# Pairing a minibinder with the sheet edge of an acyl-CoA thioesterase

The site on this target, an acyl-CoA thioesterase from Halobacteriales, poses a mixed chemical problem. An exposed β-strand offers backbone groups for hydrogen bonding, while its side chains alternate between hydrophobic and polar or very small. Beside it runs a helix bearing both aliphatic and charged residues. A binder has to cover the nonpolar surface without leaving buried polar groups unpaired.

Target sequence: MTATAPESRASVRLEESYTETSEVVMPTAGRGAPRYGRAGDAREAATNNLGRALGRWVLHRMDICGAIAARRFSRGQVVTAAIEGVDVHAPIDLGDIAVVTGYVYDIGHTSMDVRVDVRAERPGDGETRETASSDLTFVAIDADGESRPVPRLRCRSQREHDLMARGIDA

Starting minibinder, 74 residues: MKRIRLRLKGGIEIAGEILDELLENYTPEEVVEIVKKYIKKYGLPHVSVEVEDEKETAELIYKNGKIKETLKER

The predicted pose of the binder on its target:
């Protein structure tokens, strides 16, 4: 099933890390517990008083999606080491579906650079729009919390090369 | 709708707090002033923001006590 060379256990394709998560922007902000969060999880409040998704809510979903991508890539525990940046160019409104995608596009010895993008899908018609992106750095860790090496990153398809270029250009 | 590009060395919680305020109905020039407030509040060593709406683009680059800012009409 390989086009050029057998994939080794020491390398992982970009697409193997590709992750999509989605979540409806819930009603309420600052008045009650989030639908799936506990009391005291302030980052679980989804909207401000005007029905717009809070930046912290969006960033938290980006962190979750990116962590999943990094876990898939490194096959183990990870921690968020840094946010390198976030771009926002459209609002996410109450009732929208936030569709978040993440993938590892570059690596260090123990670190992974993850590109995360958010689209908003309108209820009722399914129309989507790109709303935000971020560039996060994760570090792979062992059971003791010490950093550990990550596999090599491999791109084979044109899609993977295009995705890698998009992450690097961020 | 305005576009915001925020870069900082910090944790996600601080970035989220800042972003929440920047996404309120402020002009690009006002956004730059808000970021200065957060630089002081958290002692941020490095931050940059670029913000653009229909009328203007504002940019602030802060690094180790040095501020560089621009405002350009579109």
């Amino acid at each position: 099933m390989t086009a050029t060379a057998p994939e080794s256990r020491a390398s992982v394709r970009l697409e193997e890390s590709y992750t999509e998560t989605s979540e409806v922007v819930m009603p309420t902000a600052g008045r009650g517990a989030p639908r799936y969060g506990r009391a005291g999880d302030a980052r679980e409040a989804a909207t401000n008083n005007l029905g717009r998704a809070l930046g912290r809510w969006v960033l938290h979903r980006m962190d979750i999606c990116g962590a999943i991508a990094a876990r898939r890539f490194s096959r183990g525990q990870v921690v968020t080491a840094a946010i390198e940046g976030v771009d926002v160019h459209a609002p996410i409104d109450l009732g929208d579906i936030a569709v978040v995608t993440g993938y590892v596009y570059d690596i260090g010895h123990t670190s992974m650079d993850v590109r995360v993008d958010v689209r908003a899908e309108r209820p009722g018609d399914g129309e989507t729009r790109e709303t935000a992106s971020s560039d996060l750095t994760f570090v792979a860790i062992d059971a003791d919390g010490e950093s550990r090496p990550v596999p090599r990153l491999r791109c084979r398809s044109q899609r993977e090369h295009d995705l890698m270029a998009r992450g690097i250009d961020a | 709708m305005k576009r915001i590009r925020l870069r900082l060395k910090g944790g996600i919680e601080i970035a989220g707090e800042i972003l929440d305020e920047l996404l309120e109905n402020y002009t690009p020039e006002e956004v730059v002033e808000i970021v200065k407030k957060y630089i002081k509040k958290y002692g941020l060593p490095h931050v940059s923001v670029e913000v653009e709406d229909e009328k203007e683009t504002a940019e602030l680059i802060y690094k180790n006590g040095k501020i560089k800012e621009t405002l350009k009409e579109r």

Nothing here is measured: the structures and the binding outcomes are all computed predictions.

In the starting model, the binder's first strand pairs with target V86 and V88, and its first helix lies against both the target strand and the helix carrying G55, R56, L59 and D63. Each step mutates the best design so far, called the parent sequence, and is compared with it.

## The binder helix over the target's valines

Step 1 is L19I. Binder L19, on the first helix, rests against target G55, L59, V86 and V88. Adding L19I to the binder should make binding much weaker, so the mutation is dropped. I19 only grazes target G55. On the binder strand, L6 loses its packing against target V86, and a salt bridge to target D87 passes from R7 to R3. Isoleucine branches closer to the backbone than leucine, so it probably puts the same bulk where it cannot fill this space.

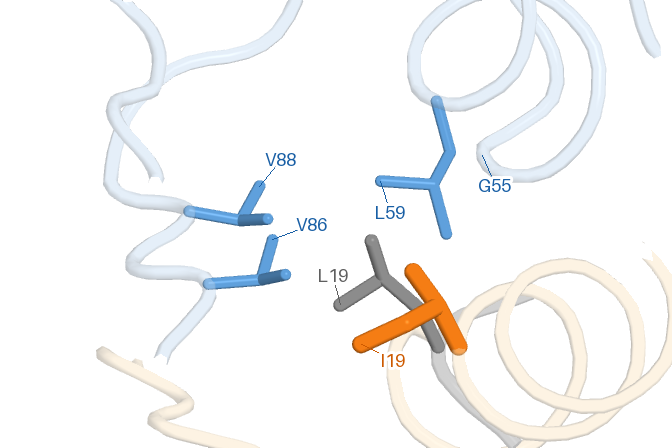
Binder mutation L19I, with the old side chain in gray, the new one in orange, and target G55, L59, V86 and V88 in blue. These views use one predicted model apiece and draw its polar contacts as dashes; the discussion ignores those that don't recur across predictions.

Step 2 is E17N/L19Y, both on the first helix. Binder E17 just brushes target R56, while L19 spans the target's helix and strand. So, the E17N/L19Y variant versus the parent sequence: the variant is predicted to bind far more weakly, and is set aside. It has no reliable modelled placement, so new contacts cannot be read. Tyrosine may be too large for the leucine's space, though the two mutations are not separated.

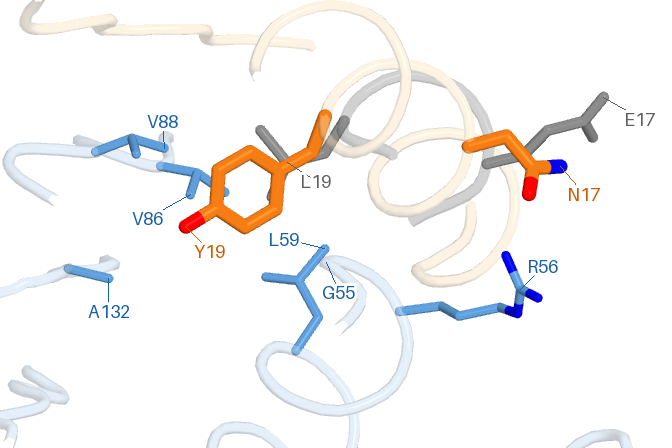
Binder mutations E17N/L19Y, with target residues including G55, R56, L59, V86 and V88.

Step 3, L19D, puts a carboxylate where the binder's leucine meets target G55, L59 and the two valines. The way I see it, L19D is a large predicted loss for binding, and L19 stays. The model cannot place this variant with confidence. A likely cause is the cost of stripping water from a charge among nonpolar neighbors.

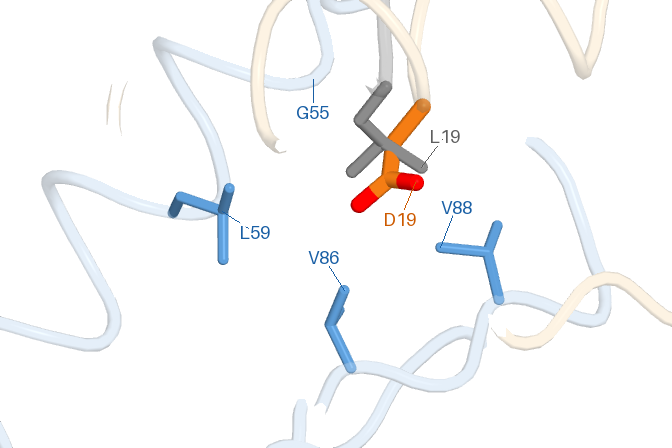
Binder mutation L19D laid onto the parent's pose, with target G55, L59, V86 and V88.

## The paired strand and the adjoining helix face

Step 4 is L6M/I12T. Binder L6 forms a backbone hydrogen bond with target V86 and packs against it, while binder I12, on the helix, contacts target D63. In the L6M/I12T variant, the bond with the target is expected to be weaker than in the parent sequence, which stands. M6 keeps both interactions, and T12 touches target I83 as well as D63. However, binder A15 leaves target I83, binder L19 leaves target L59, and binder R7 trades its salt bridge with target D87 for contact with E84. The helix may sit less snugly, but neither mutation can be singled out.

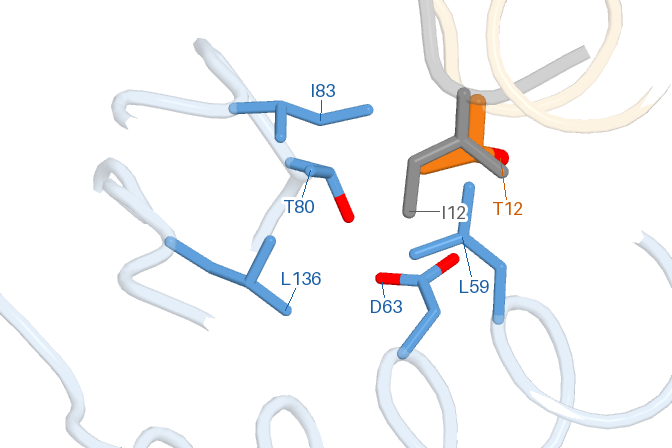
Binder mutation I12T, with target L59, D63, T80, I83 and L136.

Step 5 is I4A, at a binder strand residue whose backbone hydrogen-bonds to target V88. Adding I4A to the binder should weaken binding, so I4 is retained. The hydrogen bond survives, but packing is lost between binder L6 and target V86, and between binder A15 and target I83. Binder R7 again shifts from target D87 to E84. I infer that the isoleucine side chain helps hold the binder's strand and helix in position.

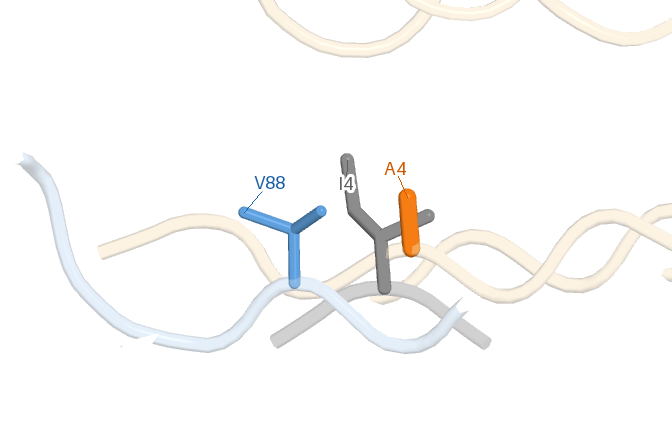
Binder mutation I4A beside target V88.

Step 6, L19F, replaces the binder leucine that contacts target G55, L59, V86 and V88 with an aromatic residue. So, L19F versus the parent sequence: the variant is computed to bind much more weakly, and is discarded. No dependable bound arrangement emerges. Hydrophobicity alone seems insufficient here, and the rigid ring probably fits poorly.

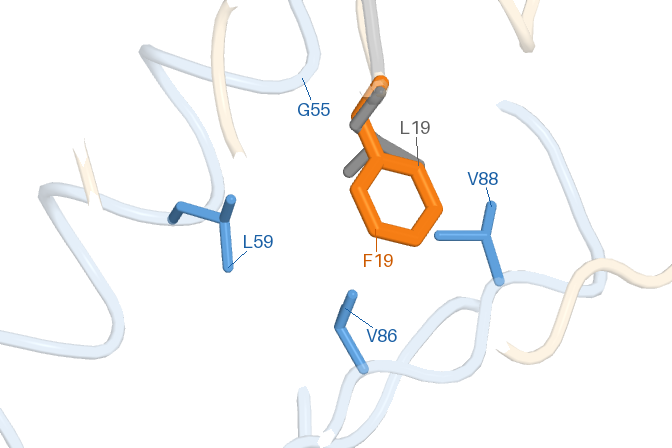
Binder mutation L19F superimposed on the parent's pose, with target G55, L59, V86 and V88.

Step 7 is L6Q, where the binder's leucine both packs against target V86 and pairs with its backbone. As I read it, L6Q is a loss for predicted binding, and the parent sequence stays. Q6 holds the hydrogen bond but gives up the packing, and binder M1 comes away from target P91. A polar amide is plausibly a poorer partner for valine than leucine is.

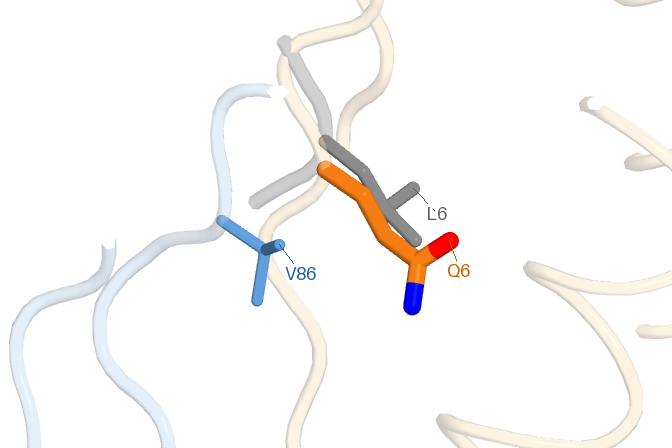
Binder mutation L6Q beside target V86.

## The ends of the strand and the nearby loops

Step 8 is L8G/N25A. Binder L8, at the end of the first strand, lightly touches target I83 and E84, and binder N25 sits in a loop without a lasting target contact. In the L8G/N25A variant, modelled binding is weaker than in the parent sequence, so neither mutation is kept. The contacts at both positions are unchanged. Binder E24 gains a hydrogen bond to target N48, but binder M1, A15 and L19 lose target P91, I83 and V86, respectively. Glycine may loosen the strand, although N25A could also contribute.

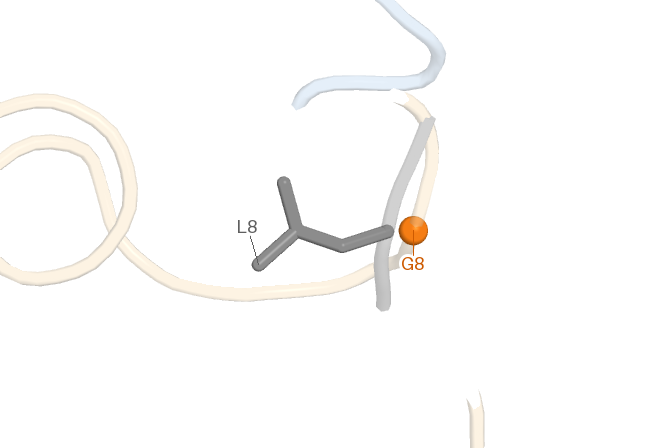
Binder mutation L8G, with no target residue near enough to be drawn.

Step 9 is R3F, near the beginning of the binder strand, where the arginine lies against target H89. Adding R3F to the binder should make binding tighter, and it becomes part of the parent sequence. F3 contacts the same histidine, so a change of partners does not explain the gain. An aromatic ring may simply suit the imidazole better than a flexible, charged chain does.

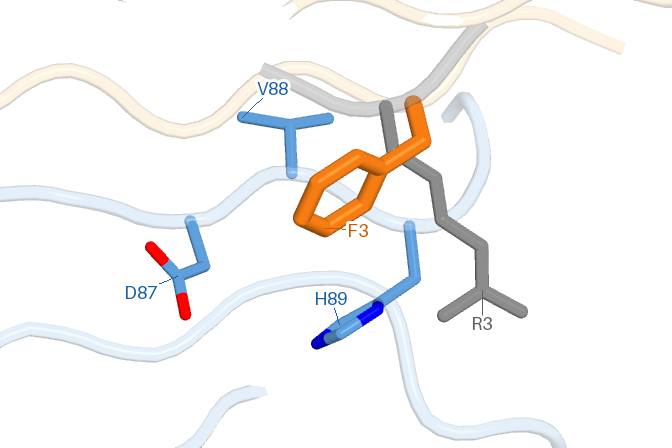
Binder mutation R3F, with target D87, V88 and H89.

Step 10 is K9E/E24Y, at two binder loop positions with no persistent target contact. So, K9E/E24Y versus the parent sequence: the variant is predicted to bind far more weakly, and is not carried forward. Y24 reaches target R52 and P91, and binder R7 picks up target E84. Meanwhile binder M1, A15 and L19 lose target A90, I83 and G55, respectively. The tyrosine may displace the helix, or E9 may be repelled by target E84; this step cannot distinguish the two.

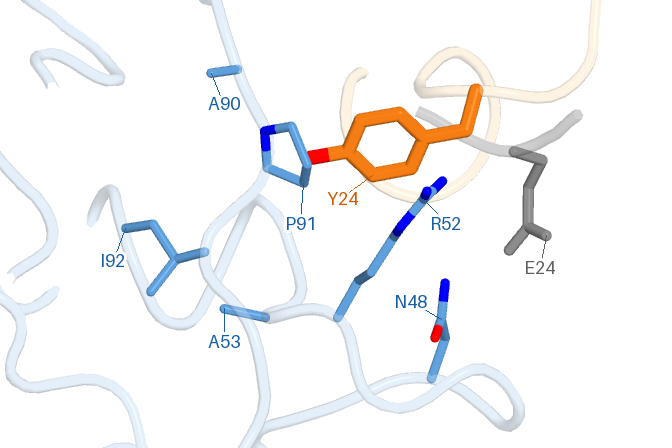
Binder mutation E24Y, with target residues including N48, R52, A90 and P91.

Step 11 is L8I/L19M. In the current parent, binder L8 makes a backbone hydrogen bond with target E84, and L19 still meets target G55, L59, V86 and V88. To my eye, L8I/L19M is a large loss for computed binding, so the parent sequence is unchanged. I8 only skims target I83 and E84, M19 retains just L59 and V88, and binder L6 stops packing against target V86. Methionine seems to fill the leucine's space incompletely, but the missing hydrogen bond may matter too.

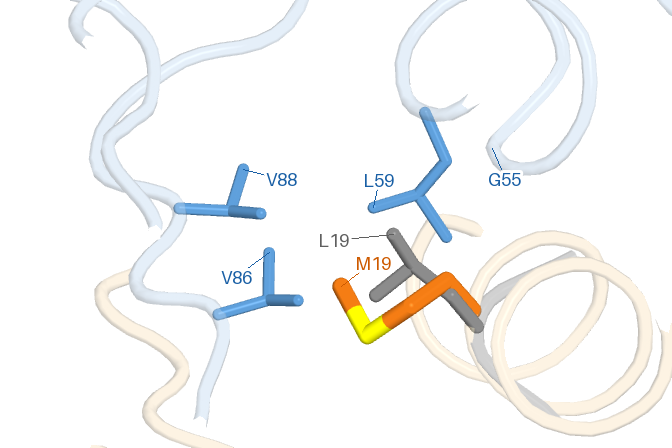
Binder mutation L19M, with target G55, L59, V86 and V88.

Step 12 is L8A/G10I. Binder L8 pairs with the backbone of target E84, and G10, in the following loop, makes only glancing contact with target A82 and I83. In the L8A/G10I variant, the bond with the target is predicted to be stronger than in the parent sequence, and both mutations are carried forward with R3F. A8 keeps the hydrogen bond, while I10 adds a backbone hydrogen bond to target I83 and packs against it. Binder K9 now contacts target A82 and E84, though binder I12 loses a contact with target L59. Isoleucine favors an extended backbone, so it plausibly prolongs the strand pairing, but neither mutation is tested alone.

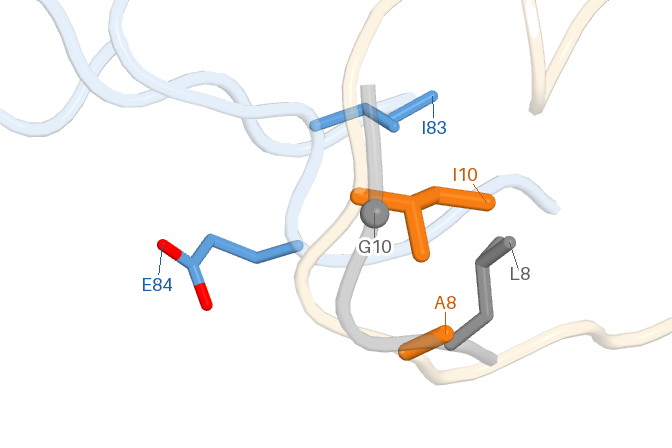
Binder mutations L8A/G10I, with target I83 and E84.

## Polar contacts along the helix and strand

Step 13 is I10V/D20W. Binder I10 pairs with and packs against target I83. Binder D20, on the helix, contacts target L54 and R56, hydrogen-bonds to the backbone of G55 and R56, and forms a salt bridge with R56. Adding I10V/D20W to the binder should make binding far weaker, so both mutations are dropped. V10 keeps only the hydrogen bond, and W20 merely leans on target R56. Binder R7 and I12 gain target G85 and I83, respectively, while binder L6 and L19 lose their packing with target V86 and G55. Aspartate appears to cap the start of the target helix, which tryptophan cannot do, although the smaller V10 may share the cost.

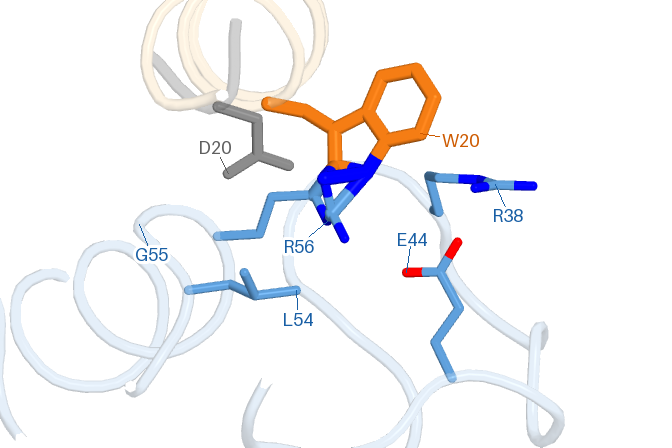
Binder mutation D20W, with target R38, E44, L54, G55 and R56.

Step 14 is I4N/K9N. Binder I4 hydrogen-bonds through its backbone to target V88, and K9 lies against target A82 and E84. So, I4N/K9N versus the parent sequence: the variant is expected to bind much more weakly, and is set aside. Its position on the target is too uncertain to assign contacts. A short polar residue at position 4 may undermine the strand's support, consistent with I4A, but K9N is not ruled out.

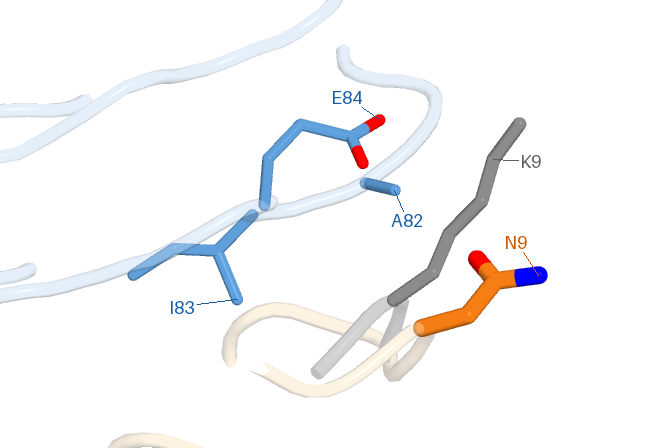
Binder mutation K9N laid onto the parent's pose, with target A82, I83 and E84.

## The rim and the outer surface

Step 15 is M1Y/L23R. Binder M1 is in marginal contact with target P91, and L23, at the end of the binder helix, rests on target V88. The way I see it, M1Y/L23R is a loss for modelled binding, and the parent sequence stands. Neither new residue holds a target contact. Binder I4 now packs against target V88 and binder E24 forms a salt bridge with target R52, while binder D20 loses target L54. Removing the leucine's hydrophobic cover from the valine is a plausible cause, though it is not isolated.

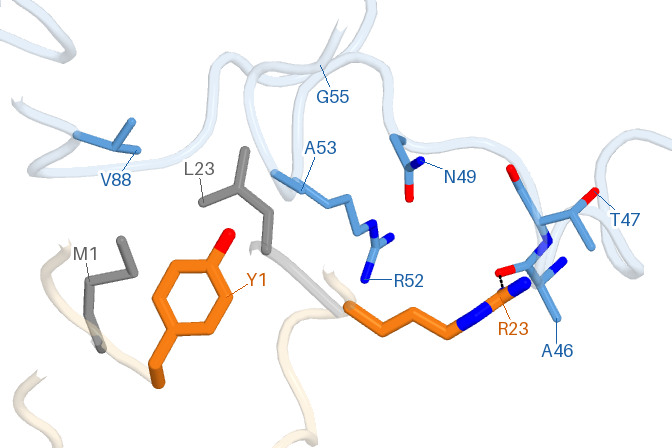
Binder mutations M1Y/L23R, with target residues including R52, A53, G55 and V88.

Step 16 is T70K, on the binder's fourth strand, where the threonine has no regular partner on the target. In the T70K variant, predicted binding is about as strong as in the parent sequence, so T70 is retained. K70 also finds no partner, which probably explains why the added charge matters so little.

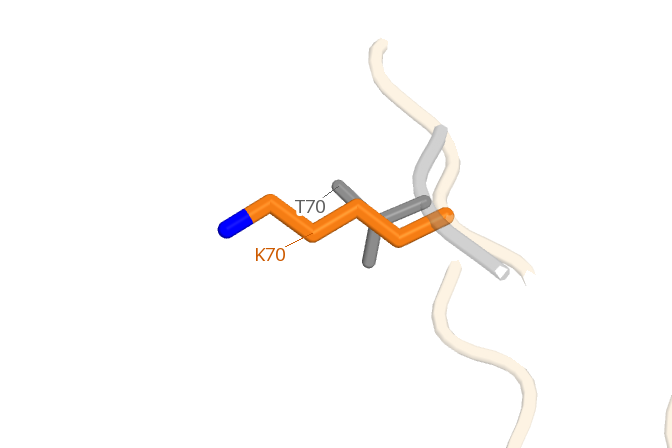
Binder mutation T70K, with no target residue close enough to be shown.

## The whole interface

The best design is the starting sequence with R3F/L8A/G10I. It is predicted to bind far better than the start, and its interface is modelled with confidence.

Final sequence: MKFIRLRAKIGIEIAGEILDELLENYTPEEVVEIVKKYIKKYGLPHVSVEVEDEKETAELIYKNGKIKETLKER

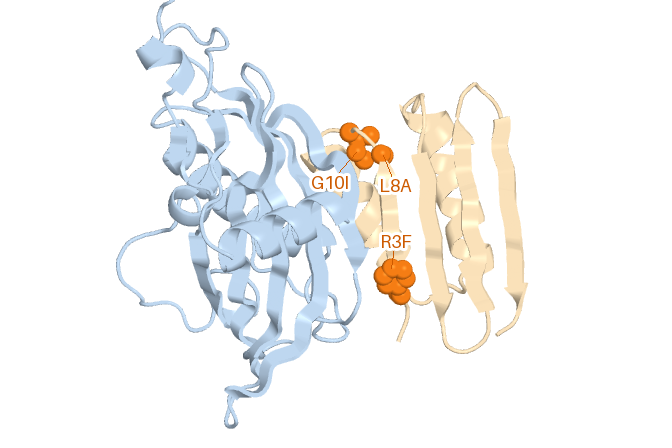
The final complex, with the target in pale blue, the binder in pale orange, and the side chains that differ from the start as orange spheres.

The predictions favor a binder that pairs along the target's exposed strand, with the backbones of binder positions 4, 6, 8 and 10 bonded to target V88, V86, E84 and I83. They prefer phenylalanine to arginine at position 3, against target H89, and retain isoleucine at 4 and leucine at 6. Alanine at 8 and isoleucine at 10 are favored as a pair. Binder R5 and R7 complement the charge of target D87, though neither is varied.

On the binder helix, the models favor leucine at 19, between target G55, L59, V86 and V88. Aspartate at 20 suits the backbone of target G55 and R56 and the charge of R56, and aliphatic residues at 12 and 23 flank these contacts. The evidence for positions 12, 20 and 23 comes only from paired mutations.

The predictions argue most firmly against changing the shape or polarity of binder L19, and also against shrinking I4 or making L6 polar. New contacts at the rim deserve caution when they come with lost packing along the central strand and helix.